Mutating an antibody Fv against PurS

The target was the phosphoribosylformylglycinamidine synthase subunit PurS from an unclassified Synechococcus.

Target sequence: MPRFKARVLVHLRPSVLDPAGEATRSAAARLGIEGLQRLRIGKAVEMELEAPDEQEARRRLELLSDRLLANPVIEDWSLELDKP

Starting heavy and light chains, each numbered sequentially: VH: QVQLTESGPGLVAPSQSLSITCTVSGFPLSRFEIHWVRQPPGKGLEWLVVIYEDGDTHYNSALKSRLSISKDNSKSQVFLKMNSLQTDDTAMYYCARRQSLAYWGQGTTLTVSS VL: DIELTQSPATLSVTPGDSVSLSCRASQSISVYLHWYQQKSHESPRLLIKYADVLQSGIPSRFSGSGSGTDFTLSINSVETEDFGMYFCQQSYSSTLTFGGGTKLEIK

Backbone model:
Amino acid sequence: MPRFKARVLVHLRPSVLDPAGEATRSAAARLGIEGLQRLRIGKAVEMELEAPDEQEARRRLELLSDRLLANPVIEDWSLELDKP
Amino acid sequence: QVQLTESGPGLVAPSQSLSITCTVSGFPLSRFEIHWVRQPPGKGLEWLVVIYEDGDTHYNSALKSRLSISKDNSKSQVFLKMNSLQTDDTAMYYCARRQSLAYWGQGTTLTVSS
Amino acid sequence: DIELTQSPATLSVTPGDSVSLSCRASQSISVYLHWYQQKSHESPRLLIKYADVLQSGIPSRFSGSGSGTDFTLSINSVETEDFGMYFCQQSYSSTLTFGGGTKLEIK
């Protein structure tokens, strides 16, 4: 059975405030890092999945992401799938 | 802020080709899949094709010989081509993001008429 | 292709009634079933994903249930803005398919 490597990136939707991101952007400015216009913090979830094919792998990873990895009220997610 | 906008020719003669563009904003095409779906006037929805984040594609088998999809990630554009148009290809054409299609464009009307 | 059969084709109700719409799949699709509302001259609007997960921004009077082949969309106390077409769609296959729709109309 093929083994797929995947990364799911979970981030706050653009309309949702990100206080940690803004705090980090402000701290960077105090360190002298110039030009940082926008900073948003999210999660990267790395995993390996055995599945019979890419269709099944995507189907399972999409359900996992939508039901468990992201809070559907405030977060969005995206999938990066490495093919075997 | 996620937006999808379709643009196309409006009216096309039979046997000609359709070329329509989905322009997206608020997300990178390199990380999200885009679907095309059409709806003939007064009828239901028919899925046409997907282009995945990595550029792989999957087509509706009934239309596969006439469809071609591509994208340009740097321009945030997805391109749909359909050859050998007939009057029953008259429909509203939508682009949408992901398999549970949460984000839809407003659609663009194609009329195939002589 | 996986066929989705929606019933009834038309459902006539008075505002305040509670209703259930059915979608049946030609084979098991697990929970990979999604519900959309479409009003005249508008794009479809996602209501429910993965059979029972309410989409962000959708009123709580909408709910979904089912798995396998039989799925239900329920509307508790229909409001005037709820009239329109309702479609189910499966994503179990890479070839997505939609049901034929149920028209919800005022009695």

All structures and effects described here were computed, not measured in an experiment.

Design 1. Bottom line on heavy Phe32Tyr, light Asp52Glu and light Tyr92Ser: poorer predicted binding than the starting design, which remained the reference. Heavy Phe32 had rested on target Ser78, light Asp52 had formed a salt bridge with target Arg67, and light Tyr92 had lain against target Arg59, hydrogen bonding to it through the backbone. The variant could not be placed reliably, so its contacts were unknown, but serine offers little of a tyrosine's surface.

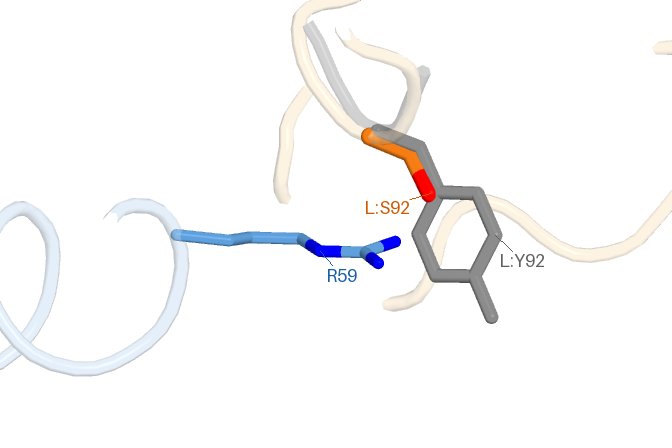
Light Tyr92Ser near target Arg59, overlaid on the reference pose, with the old side chain gray, the new one orange and target residues blue. Here and below, any dashes link polar atoms that lie close in one sampled model; a bond that most other predictions lack is treated as absent in the text.

Design 2. The heavy Arg97Lys, light Tyr50Asp and light Ser93Thr substitutions reduced predicted affinity and were dropped. Heavy Arg97 had paired with target Asp76, while light Tyr50 had covered target Leu63 and Asp66. No dependable pose emerged. Replacing that ring with a negative charge near target Asp66 was one plausible cause.

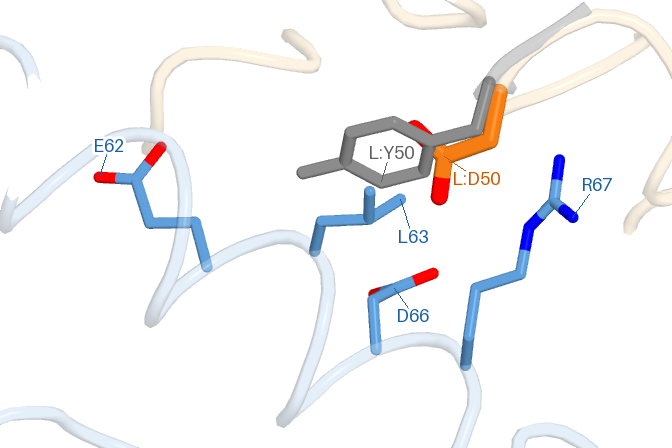
Light Tyr50Asp overlaid on the reference pose, with target Glu62, Leu63, Asp66 and Arg67.

Design 3. Heavy Tyr52Trp, Asp54Asn and Gln99Thr likely favored complex formation, and this became the reference. In CDR-H2, the larger tryptophan kept the contact with target Arg58. Neutral heavy Asn54 gave up a salt bridge to target Lys83 but also ended a like-charge encounter with target Glu54. In CDR-H3, Thr99 hydrogen bonded to target Glu62, which glutamine had only leaned on. Any of these could have contributed.

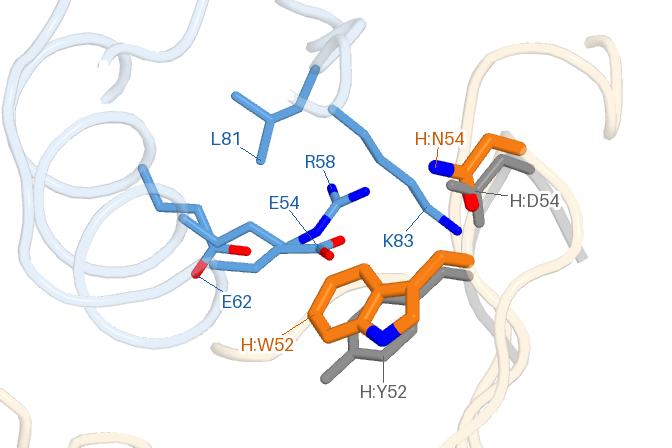
Heavy Asp54Asn and Tyr52Trp with target Glu54, Arg58, Glu62, Leu81 and Lys83.

Design 4. Compared with the reference, the binder carrying heavy Arg97Tyr, Arg98Tyr and Thr99Ser showed a loss of predicted affinity and was set aside. Both arginines had formed salt bridges with target Asp76. Heavy Tyr98 still touched that residue and bonded to the backbone of target Trp77, but heavy Tyr97 made no lasting contact, and heavy Ser99 lost the hydrogen bond to target Glu62. A new bond from heavy Tyr103 to target Asp76 apparently could not compensate.

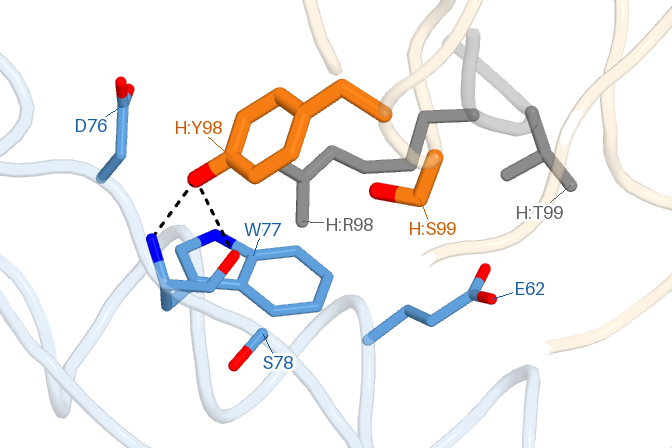
Heavy Arg98Tyr and Thr99Ser with target Glu62, Asp76, Trp77 and Ser78.

Design 5. Bottom line on heavy Trp52Ser, light Tyr32Val and light Ser94Trp: much poorer predicted binding, so the reference stood. The variant's placement was uncertain. It had lost one ring from against target Arg58 and another from against target Arg59 and Leu63, while a bulky tryptophan replaced a serine that had hydrogen bonded to target Gln55. Both lost surface and crowding were possible explanations.

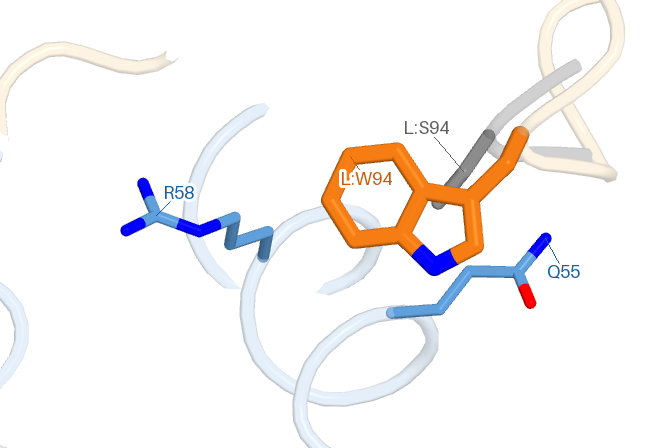
Light Ser94Trp with target Gln55 and Arg58.

Design 6. The heavy Trp52Gly, heavy Arg98His and light Tyr92His substitutions sharply reduced predicted affinity and were discarded. No trustworthy pose was found. Glycine left no side chain to cover target Arg58, and histidine, mostly uncharged at neutral pH, was probably a poor replacement for the arginine paired with target Asp76. The ring facing target Arg59 also shrank.

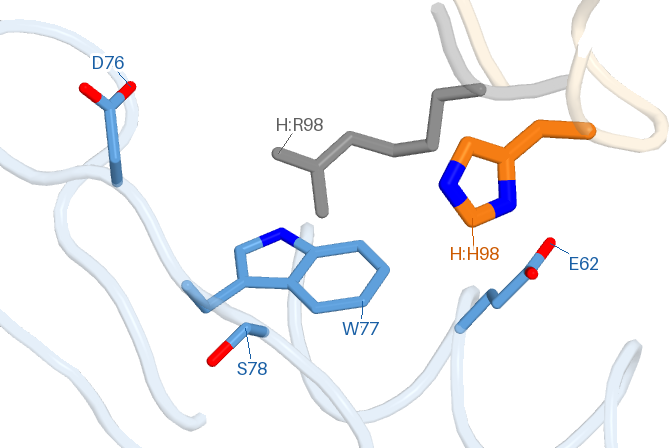
Heavy Arg98His with target Glu62, Asp76, Trp77 and Ser78.

Design 7. Heavy Asp56Gly, light Tyr50Asp and light Ser94Thr likely disfavored complex formation strongly, and none was kept. Heavy Asp56 had bridged to target Lys83, though it also sat near target Glu54, and light Ser94 had bonded to target Gln55. The binding geometry was unresolved, but the mutations removed that bridge and again put an acid at a position facing target Asp66.

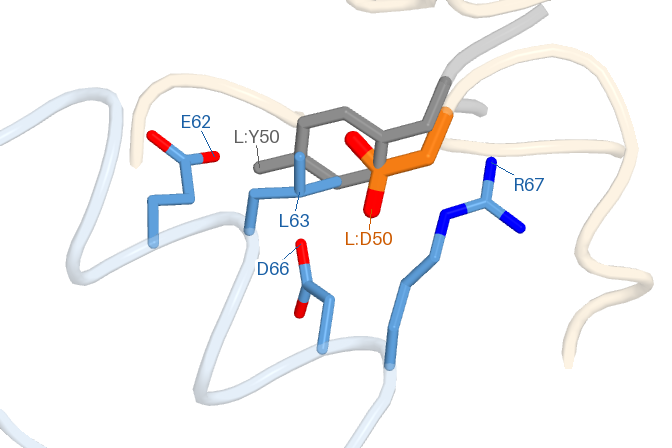
Light Tyr50Asp with target Glu62, Leu63, Asp66 and Arg67.

Design 8. Against the reference, the binder carrying heavy Glu53Tyr, heavy Arg98Ser and light Tyr50Asp showed a large loss of predicted affinity and went no further. Heavy Glu53 had held target Arg58 by a salt bridge and target Leu81 by its backbone, while heavy Arg98 had paired with target Asp76. With no reliable model, the loss of these charged partners could not be separated from that of the light Tyr50 ring.

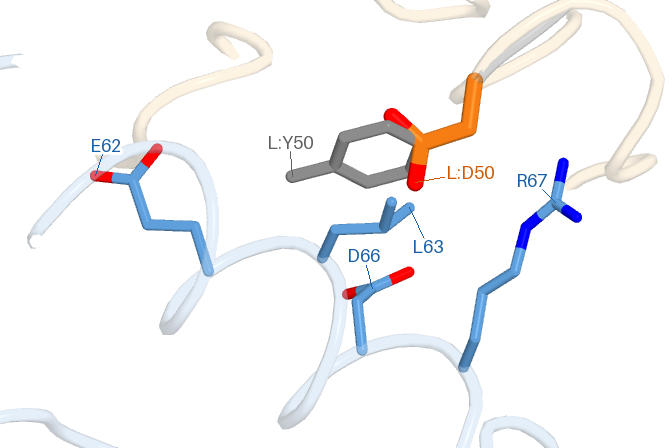
Light Tyr50Asp superimposed on the reference pose, beside target Glu62, Leu63, Asp66 and Arg67.

Design 9. Bottom line on heavy Gly55Asp: predicted binding was essentially unaffected, and the reference did not change. Neither residue made a stable contact with the target, which probably explains why this CDR-H2 position tolerated a new charge.

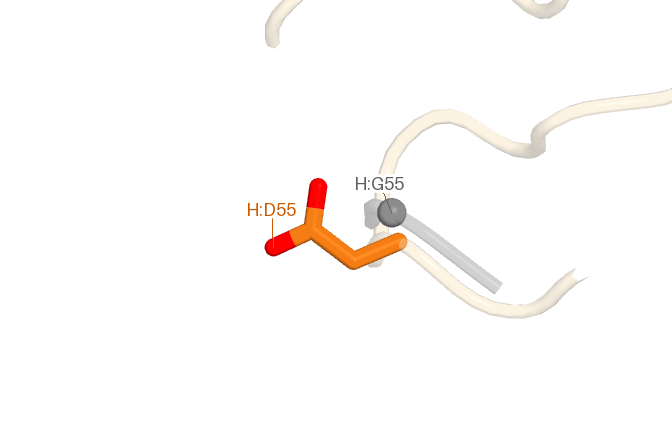
Heavy Gly55Asp, with no target residue close enough to be drawn.

Design 10. The light Tyr32Arg, Ser56Asp and Ser93Arg substitutions greatly reduced predicted affinity and were rejected. The serines had only grazed target Pro72 and Gln55, respectively, whereas light Tyr32 had sat against target Arg59 and Leu63. No clear pose was obtained, but swapping that ring for a positive charge beside a target arginine may have been costly.

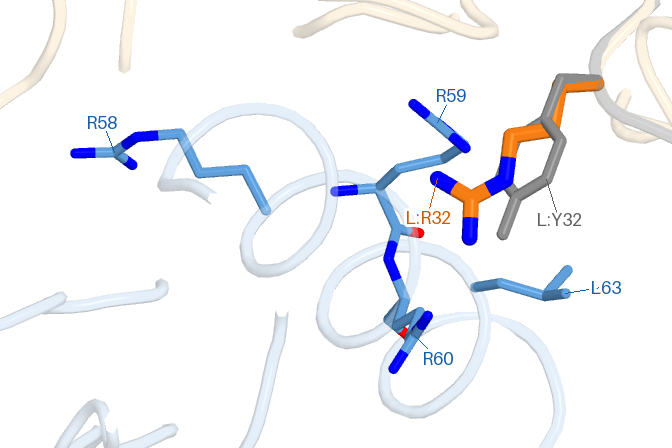
Light Tyr32Arg overlaid on the reference pose, with target Arg58, Arg59, Arg60 and Leu63.

Design 11. Heavy Phe32Met, heavy Arg98Lys and light Tyr32Phe likely favored complex formation, giving a new reference. Lysine preserved the salt bridge to target Asp76 and the backbone bond to target Trp77. Light Phe32 lost a hydrogen bond to the target Arg59 backbone but still covered that residue and target Leu63, suggesting the ring mattered more than the hydroxyl. Heavy Met32 lost its predecessor's contacts with target Trp77 and Ser78, while heavy Phe27 now reached target His11 and Ser78. No single mutation could be credited.

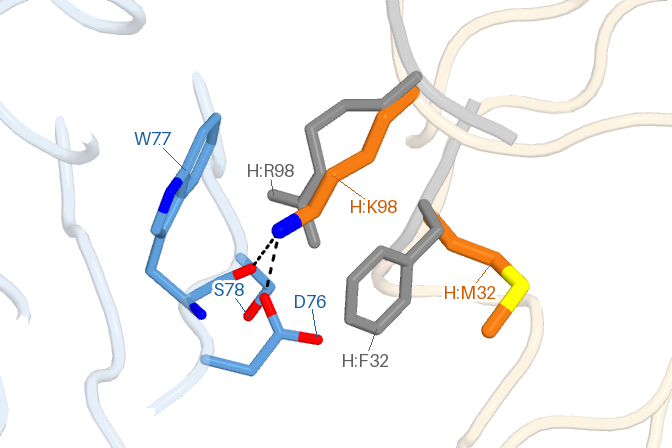
Heavy Arg98Lys and Phe32Met with target Asp76, Trp77 and Ser78.

Design 12. Relative to the reference, the binder carrying heavy His58Asp showed a gain in predicted affinity and took its place. Neither side chain at this CDR-H2 position contacted the target consistently. Elsewhere, light Ser94 traded a backbone hydrogen bond to target Gln55 for packing against it. The contacts did not explain the gain.

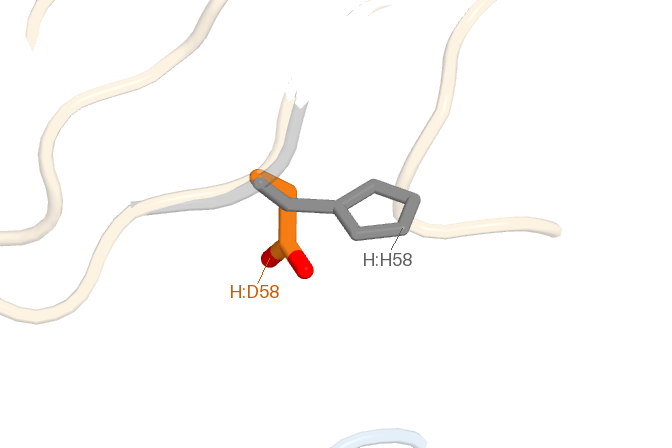
Heavy His58Asp, with no target residue near enough to show.

Design 13. Bottom line on heavy Arg31Ser, heavy Asn54Met and light Tyr92Leu: far poorer predicted binding, and all three were dropped. Heavy Arg31 had touched target Leu9 and paired with target Glu80, heavy Asn54 had brushed a largely charged patch, and light Tyr92 had covered target Arg59. The complex could not be modelled with confidence. The lost ring and a nonpolar methionine among target charges were both possible causes.

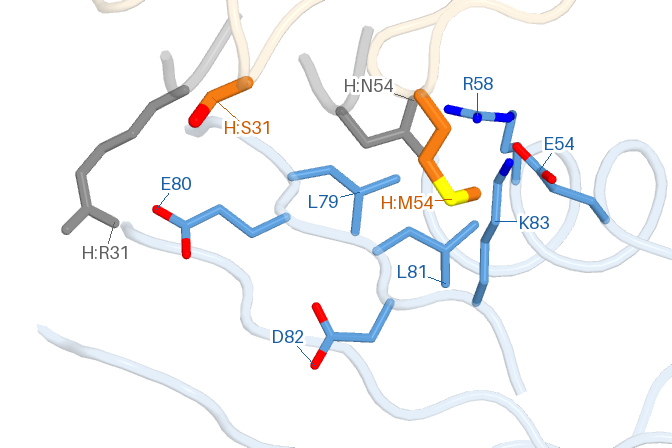
Heavy Arg31Ser and Asn54Met with target Glu54, Arg58, Glu80, Leu81 and Lys83.

Design 14. The heavy Glu53His, light Phe32Lys and light Tyr92Lys substitutions cut predicted affinity steeply and were not retained. Although the new arrangement was uncertain, the chemistry suggested a charge mismatch. The acid paired with target Arg58 was gone, and both rings that had flanked target Arg59 were now positively charged lysines.

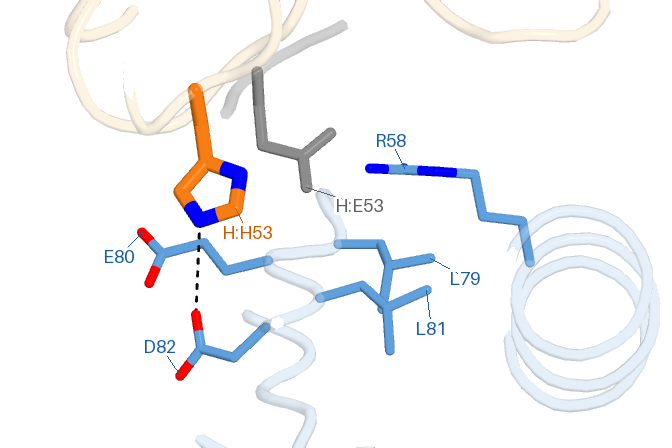
Heavy Glu53His with target Arg58, Leu79, Glu80 and Leu81.

Design 15. Heavy Arg31Lys, heavy Lys98His and light Phe32Pro likely disfavored complex formation by a wide margin, leaving the reference in place. No convincing pose emerged. Lysine kept the charge facing target Glu80, but histidine probably weakened the pairing with target Asp76. Proline removed the ring from target Arg59 and Leu63 and may have distorted CDR-L1.

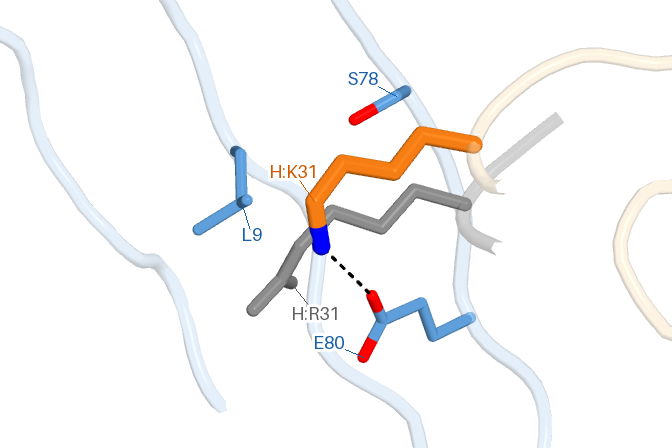
Heavy Arg31Lys with target Leu9, Ser78 and Glu80.

Design 16. In comparison to the reference, the binder carrying heavy Arg31Leu, heavy Gly55Asp and light Val53Ala showed a gain in predicted affinity and was adopted. Heavy Leu31 rested against target Glu80, giving up the salt bridge and the contact with target Leu9. Light Ala53 lost a faint touch on target Arg67, and heavy Asp55, neutral when tried alone, still had no partner. Heavy Glu53 gained contact with target Leu79. The source of the gain was unclear, but the bridge to target Glu80 appeared dispensable.

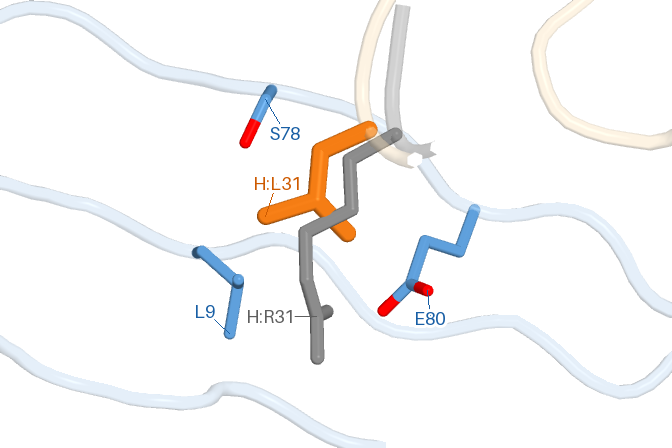
Heavy Arg31Leu with target Leu9, Ser78 and Glu80.

Design 17. Bottom line on heavy Glu53Gln, heavy Lys98Arg and light Tyr92His: much poorer predicted binding, so the reference was kept. Heavy Arg98 and light His92 reproduced their predecessors' contacts. Heavy Gln53, however, made only a hydrogen bond to target Arg58 in place of the salt bridge, and its bond to the target backbone moved from Leu81 to Leu79. Heavy Asn54 also lost its bond to target Leu81. The missing negative charge was the likeliest cause, though it was never tested alone.

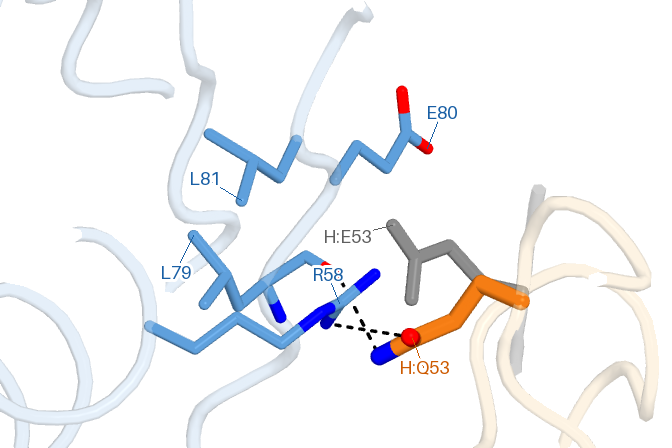
Heavy Glu53Gln with target Arg58, Leu79, Glu80 and Leu81.

Design 16 was the best overall, with far better predicted binding than the start and a moderately confident interface model. It carried heavy Arg31Leu, Phe32Met, Tyr52Trp, Asp54Asn, Gly55Asp, His58Asp, Arg98Lys and Gln99Thr, plus light Tyr32Phe and Val53Ala.

Final sequences: VH: QVQLTESGPGLVAPSQSLSITCTVSGFPLSLMEIHWVRQPPGKGLEWLVVIWENDDTDYNSALKSRLSISKDNSKSQVFLKMNSLQTDDTAMYYCARKTSLAYWGQGTTLTVSS VL: DIELTQSPATLSVTPGDSVSLSCRASQSISVFLHWYQQKSHESPRLLIKYADALQSGIPSRFSGSGSGTDFTLSINSVETEDFGMYFCQQSYSSTLTFGGGTKLEIK

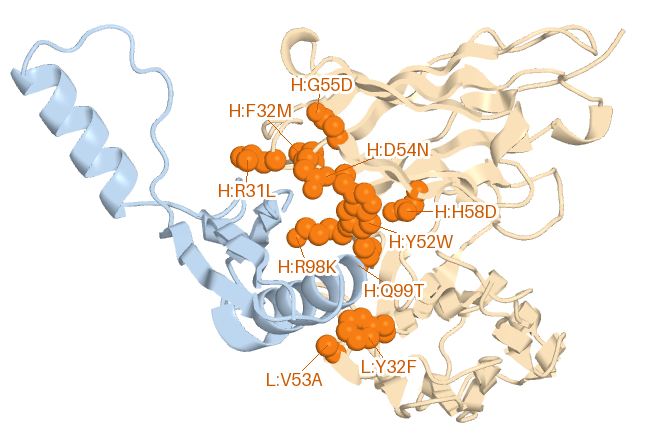
The final complex, with the target pale blue, the binder pale orange and side chains that differ from the start as orange spheres.

On this target, the predictions favored opposite charges at several anchor points. Heavy Arg97 and a lysine or arginine at heavy 98 met target Asp76, and heavy Glu53 met target Arg58. Heavy Asp56, light Lys49 and light Asp52 paired with target Lys83, Asp66 and Arg67, respectively.

They also favored aromatic rings along the target's helical face: heavy Trp52 on Arg58, light Phe32 and Tyr92 on Arg59, and light Tyr50 on Leu63 and Asp66. Small polar side chains supplied hydrogen bonds, from heavy Asn54 to the target Leu81 backbone, heavy Thr99 to target Glu62, and light Ser94 to target Gln55. Heavy 31, 32 and 55 and light 53 had room for change.

The predictions argued against replacing those rings with small residues, neutralizing heavy 53 or 98, and placing a positive charge beside target Arg59 or an acid beside target Asp66. Most mutations were tried in groups, so these preferences are inferences from recurring patterns.